The target was the endoribonuclease YbeY from Bacillota.

Target sequence: MQVLWTDAQDRFPLPPHLPELMVELATQVAARLSLDKDTELSLAFVDDEEIQRLNLAFRGKDAPTDVLSFANADEDDLPTPPGAPKLLGDIVISLERAHAQAALFGHSLEREVAFLLVHGLLHLAGYDHDVDNSGEMHELTESILSEAGWRR

Starting nanobody, numbered sequentially along the chain: EVQLVESGGGLVEAGGSLRLSCVASGLPVYYLHTAWFRQVPGQEREFVSHILRFTEPTYYADSVKGRFTISRDNAKNAMYLQMNELKPDDTAVYYCAAVSSGYYDLGNPKAYTFWGQGTQVTVSS

Computed backbone of the complex, before any changes:
């Protein structure tokens, strides 16, 4: 998996090593979820204002959130050019909200961002979090983080 | 509705340069996967370049790598194609394309729901 990332906000400094840690985590988790290894992931860090605009534009919900995932569909009769990566999708994380949640829950910013990244990857992999979000999704996210060496 | 308007086509001598513009309306271009395609009469649309939303990675067809550069100006809600070292084989109608929903292969014209009307580029020898 190739992970491309951008810091599209200036409210909070992005720790210098965090993007590399997230690239490593995303690659490890994608393998764990049996995602196509020749895929590309887009990872964007934004603030609450920008994620609220995205949430409204794409979900019809005029509220901030901590993470949004945008999955891509595949067309079986439309082959990918040789050597070109397939686009898995986009994960957009509010660094502002992650910073607030890390402080509230008593873990590092890095740990909170890692949680949101795994949560977003589960959505791109097709996991449903409606009724199950109260227990199953969170348990799976924590289990995957622990397997990847991310402890509280 | 997303609408796309191309401009900047014309006649240019081989080895010359030209810059195409594509102005979007209806959504911010930052929220769109956007691309350039080209078409010679009697042939299917050929992928030239795309730039993805958010992180803005760029991809090029092998025939244009090193000569063409795709870019965006989010403040102007526009996408550009800078074409250098033009060859007669670059003669085509150039189309701006966009999509707001996900598709796994964005080098395929079927991935795109929004298209401009096209602009003619003619490269004389």
């Amino acid at each position: 998996m190739q992970v491309l990332w951008t810091d599209a906000q200036d409210r909070f400094p992005l720790p210098p090593h965090l993007p590399e840690l997230m690239v490593e985590l995303a690659t490890q988790v994608a393998a764990r979820l049996s995602l196509d290894k020749d895929t590309e992931l887009s990872l964007a860090f934004v603030d609450d204002e920008e994620i609220q605009r995205l949430n409204l534009a794409f979900r019809g919900k005029d509220a901030p959130t901590d993470v949004l995932s945008f999955a891509n569909a595949d067309e079986d009769d439309l082959p990918t050019p040789p050597g070109a990566p397939k686009l898995l999708g986009d994960i957009v994380i509010s660094l502002e909200r992650a910073h607030a949640q890390a402080a509230l829950f008593g873990h590092s910013l890095e740990r909170e961002v890692a949680f949101l990244l795994v949560h977003g990857l589960l959505h791109l992999a097709g996991y449903d979090h409606d009724v199950d979000n109260s227990g199953e999704m969170h348990e799976l996210t924590e289990s995957i983080l622990s397997e990847a060496g991310w402890r509280r | 509705e997303v609408q796309l308007v191309e401009s900047g086509g014309g006649l240019v001598e081989a080895g010359g340069s030209l810059r195409l513009s594509c102005v979007a309306s209806g959504l911010p271009v930052y929220y769109l996967h956007t691309a350039w395609f080209r078409q010679v009469p009697g042939q299917e649309r050929e992928f030239v370049s795309h730039i993805l939303r958010f992180t803005e990675p760029t991809y090029y067809a092998d025939s244009v790598k090193g000569r063409f550069t795709i870019s965006r100006d989010n403040a102007k809600n526009a996408m550009y194609l800078q074409m250098n070292e033009l060859k007669p084989d670059d003669t085509a109608v150039y189309y701006c394309a966009a999509v707001s929903s996900g598709y796994y292969d964005l080098g395929n014209p079927k991935a795109y729901t929004f298209w401009g009307q096209g602009t003619q580029v003619t490269v004389s020898s």

All structures and binding effects described here were computed, and only experiments could confirm them.

The first design combined Y30I in CDR1 with Y103D, D105E and L106R in CDR3, and it ranked lower than the starting nanobody. Originally, binder Y103 made a backbone hydrogen bond to target N72, while D105 and L106 lay against target P81 and L87. The mutant could not be placed reliably on the target. Putting a charged arginine beside the hydrophobic L87 may have been costly, but the four effects could not be separated. The starting nanobody remained the parent sequence.

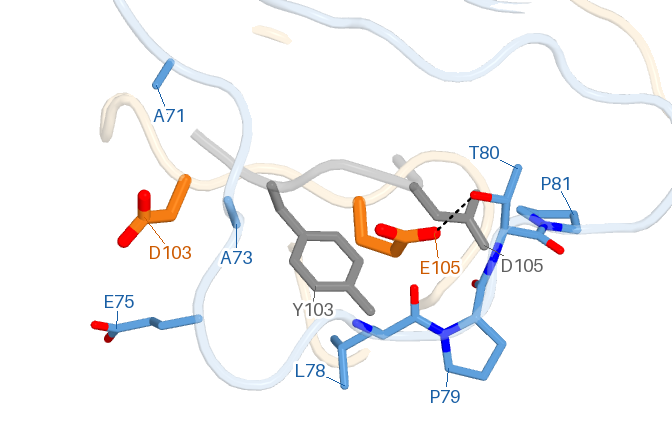
Binder mutations D105E and Y103D near target A73, L78 and P81, with old side chains in gray, new ones in orange and target residues in blue. These views use one predicted model apiece and draw its polar contacts as dashes; the text goes by what most predictions agree on, which may be fewer bonds.

Y59L, in CDR2, was predicted to diminish binding and was discarded. The tyrosine had formed a hydrogen bond to target E40 and rested against target P85. No dependable binding geometry emerged for the mutant, but leucine lacks both the hydroxyl and the reach of tyrosine, which may account for the loss.

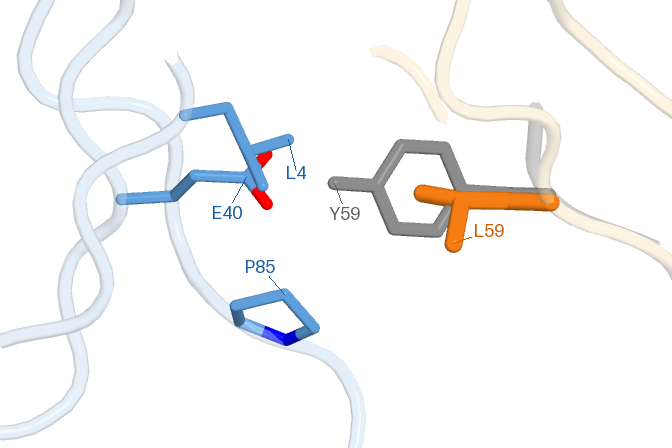
Y59L, overlaid on the pose of the parent sequence, with target L4, E40 and P85.

With P57S, also in CDR2, the nanobody was less likely to bind, by the model. Proline had contacted L4 on a target strand, whereas the position of the serine variant was uncertain. In this background, giving up a nonpolar contact or the stiffness of proline may have mattered. The parent sequence was unchanged.

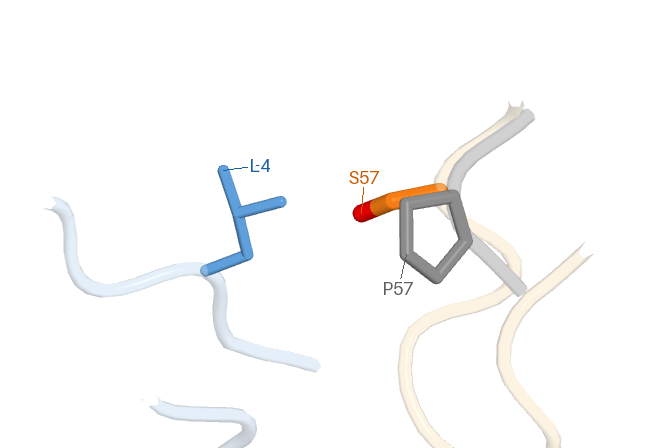
P57S beside target L4.

The CDR3 mutation Y104S was predicted to boost binding. Tyrosine had spread across target loop residues N72, D74, K86 and L87, with a main-chain hydrogen bond to target A73. Serine kept that bond, added another to the main chain of L87 and also hydrogen-bonded to D74. The small polar residue probably let CDR3 settle closer to these loops, trading bulk for hydrogen bonds. This design became the parent sequence.

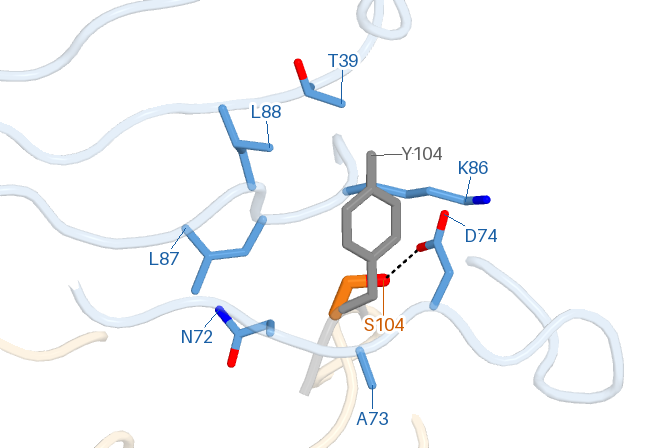
Y104S among target N72, A73, D74, K86 and L87.

Y31L, in CDR1, ranked far lower and was dropped. Binder Y31 had laid its ring along L54, A57 and F58 of a target helix while hydrogen-bonding to target E50. The leucine variant gave no trustworthy complex. Hydrophobicity alone seemed insufficient at a site that offered both a broad nonpolar surface and a polar partner.

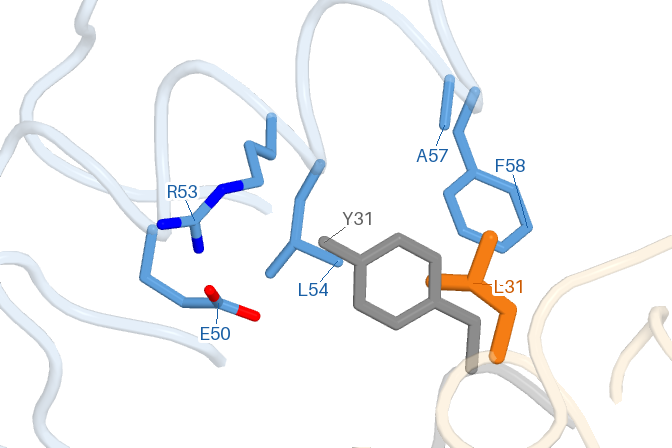
Y31L with target E50, R53, L54, A57 and F58.

Y103L left predicted binding about the same. The CDR3 tyrosine had touched target E75 and L78, and leucine leaned on target A73 instead. One modest loop contact apparently substituted for another, and the parent sequence retained Y103.

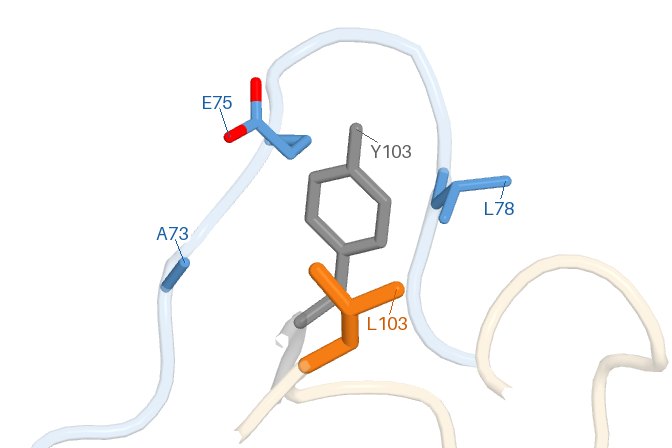
Y103L near target A73, E75 and L78.

The modelled interface improved with Y30F in CDR1. Tyrosine had only grazed target A8, whereas phenylalanine packed against it. Elsewhere, binder F54 gained contact with target A44, and binder Y103 lost contact with target E75. Removing the hydroxyl plausibly allowed the ring to sit more snugly against the small nonpolar alanine. F30 was carried forward.

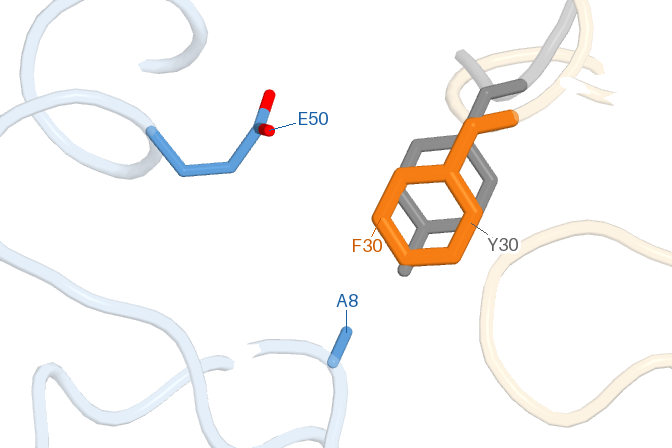
Y30F with target A8 and E50.

A design pairing Y59L with the CDR3 mutation N108F was expected to be a weaker binder and was set aside. In this comparison neither tyrosine nor leucine at binder position 59 held a consistent contact, while position 108 moved from target L78 to P81. These contacts did not clearly explain the decline, although it agreed with the earlier result for Y59L alone.

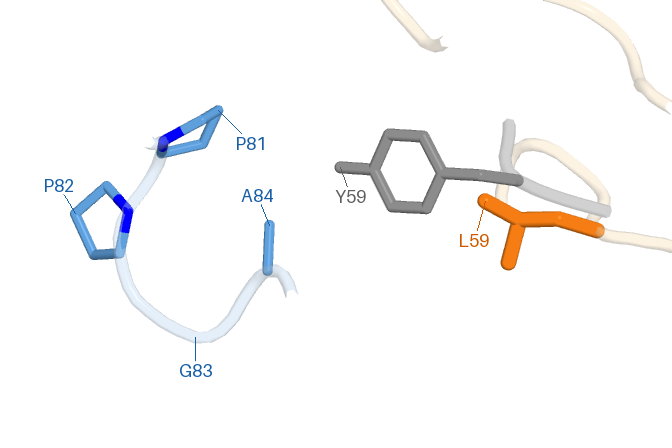
Y59L with target P81, P82, G83 and A84.

Together, the binder mutations Y31A, R53G, S100T and N108Y were predicted to diminish binding sharply. In the parent sequence, Y31 had engaged the target helix, R53 had formed a salt bridge with target D90, and S100 and N108 had touched target F58 and L78. The mutant had no well-defined placement and was not kept. Stripping away the aromatic ring and the positive charge was a likely cause, though no single mutation could be blamed.

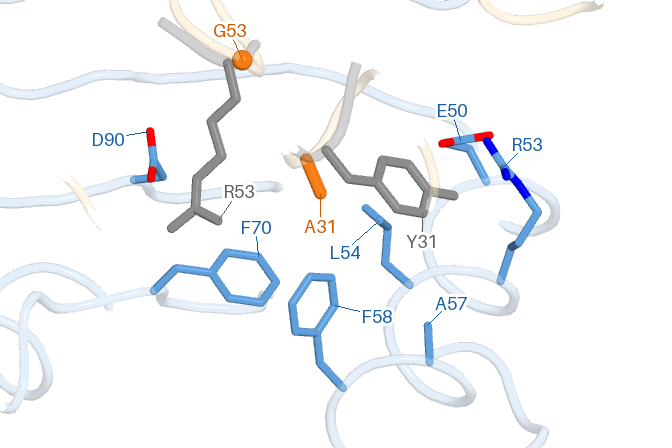
Binder Y31A and R53G with target E50, L54, F58, F70 and D90.

L52R in CDR2 and Y103R in CDR3 gave a design that ranked higher. Binder L52 had contacted only target L87. Arginine preserved that contact and added a salt bridge to target E40 and a hydrogen bond to the backbone of target P85. Binder R103 kept a backbone hydrogen bond to target N72 and shifted its packing from target A73 and L78 to D74. Arginine, with a long aliphatic stem and a positive tip, plausibly suited this mix of nonpolar and acidic residues. Neither mutation was tested alone, and both entered the parent sequence.

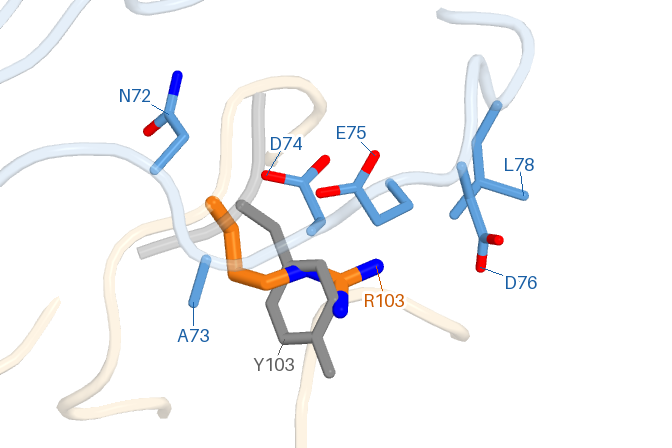
Y103R alongside target N72, A73, D74, E75, D76 and L78.

Y31E made the nanobody much less likely to bind, by the model. Glutamate formed a salt bridge with target R53 and still touched target L54, but it lost the contacts with target A57 and F58. It also put a negative charge next to target E50, where tyrosine had made a hydrogen bond. Repulsion and lost packing presumably outweighed the new ion pair, and Y31 stayed.

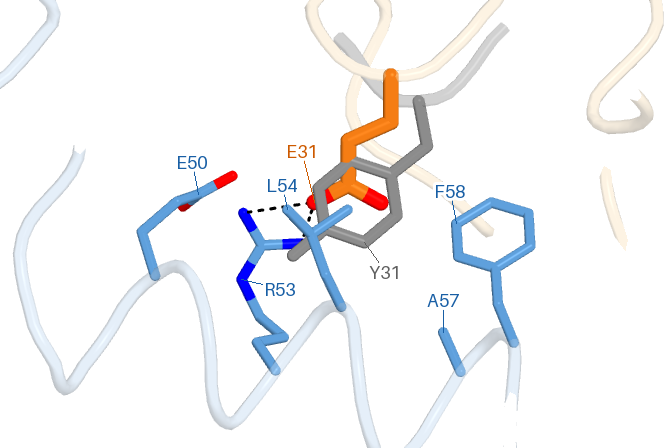
Y31E with target E50, R53, L54, A57 and F58.

With Y59M, the modelled interface deteriorated. In this parent sequence the tyrosine hydrogen-bonded to target E40 and packed against it and target P85, whereas methionine found no lasting partner. Binder R52 also lost its packing against E40. Like leucine, methionine could supply neither a ring nor a hydroxyl, suggesting that one or both were useful here. The mutation was rejected.

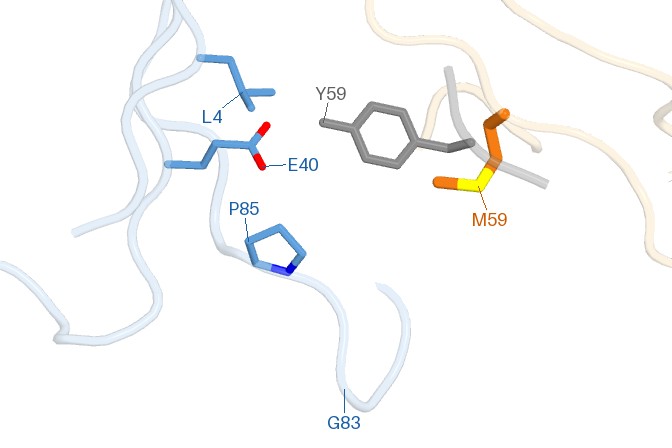
Y59M near target L4, E40, G83 and P85.

A design carrying T55V, E56G and P57S in CDR2, with G102S in CDR3, was expected to be a stronger binder. Binder V55 gave up threonine's hydrogen bond to target S42 and its contacts with target T6 and L43, and lay against target strand residues L4, W5 and S42. Position 56 had no stable contact before or after, and S57 only brushed target L4. Binder S102 retained glycine's main-chain bond to target A73 and added hydrogen bonds to target D90 and the backbone of target F70.

Those added bonds and a nonpolar fit on the strands may have driven the gain, but no mutation was isolated in this background. P57S, unfavorable alone earlier, may merely have been tolerated among its new neighbors. All four mutations passed into the parent sequence.

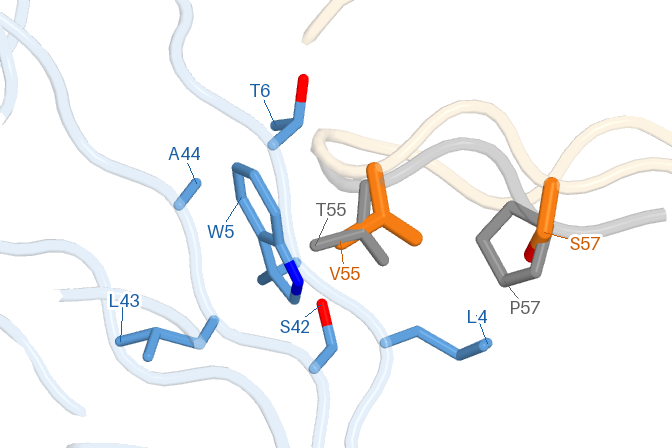
T55V and P57S with target L4, W5, T6 and S42.

A111M, in CDR3, made no appreciable difference to the ranking and was not adopted. Alanine had scarcely reached target L78, and methionine made fuller contact with it. The extra packing against this loop apparently added little.

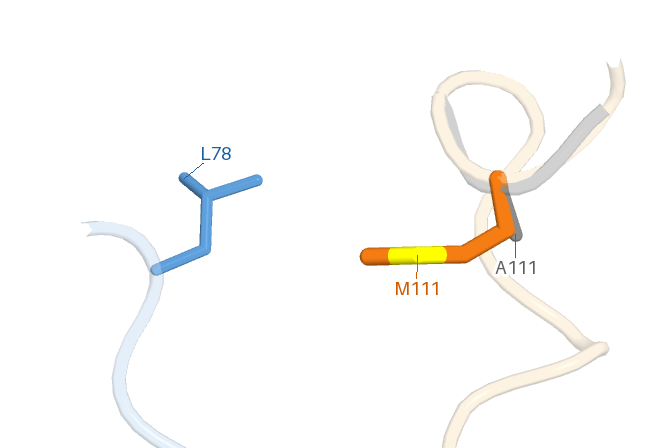
A111M beside target L78.

The combination of R52K, F54H and V55H in CDR2 with K110M in CDR3 ranked far lower. Binder R52 had paired with target E40, F54 had nestled among target L54, F70, D90 and V92, and V55 had covered target L4, W5 and S42. Binder K110 had only skimmed target L78. No reliable complex was obtained for the mutant. Placing polar histidines on two largely hydrophobic patches was a plausible cause, although the other mutations may have contributed. The parent sequence was retained.

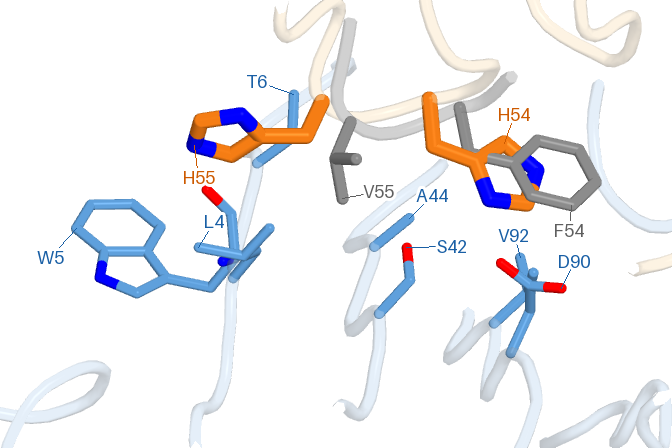
F54H and V55H with target L4, W5, S42, D90 and V92.

The best design overall therefore carried Y30F, L52R, T55V, E56G, P57S, G102S, Y103R and Y104S. It ranked far higher than the starting nanobody, and its interface was predicted with confidence.

Final sequence: EVQLVESGGGLVEAGGSLRLSCVASGLPVFYLHTAWFRQVPGQEREFVSHIRRFVGSTYYADSVKGRFTISRDNAKNAMYLQMNELKPDDTAVYYCAAVSSSRSDLGNPKAYTFWGQGTQVTVSS

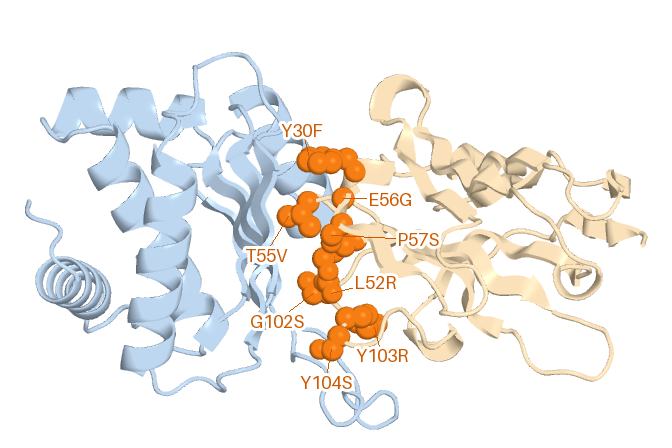
The final complex, with the target in pale blue, the binder in pale orange and side chains that differ from the start as orange spheres.

Against YbeY, the predictions favored aromatic anchors supported by positive charges and small hydrogen-bonding residues. Binder Y31 covered the helix around target L54 and F58 and bonded to target E50, while binder F54 filled the patch at target F70 and V92. Nonpolar F30 and V55 met target A8 and the strands near target L4, respectively. Arginines at binder positions 52 and 53 paired with target E40 and D90, and serines at 102 and 104 tied CDR3 to the target segment from F70 to D74. Single mutations supported F30, Y31, Y59 and S104, whereas the other preferences rested on contacts and combined changes.

The predictions disfavored leucine or a negative charge at binder position 31, and leucine or methionine in place of Y59, even though that tyrosine's contacts came and went. Designs that removed binder R53 or put histidines at 54 and 55 also fared poorly, in each case alongside other mutations. Bulk against the target loops was no advantage in itself: a larger side chain at 111 changed little, and at 104 the model preferred serine to tyrosine.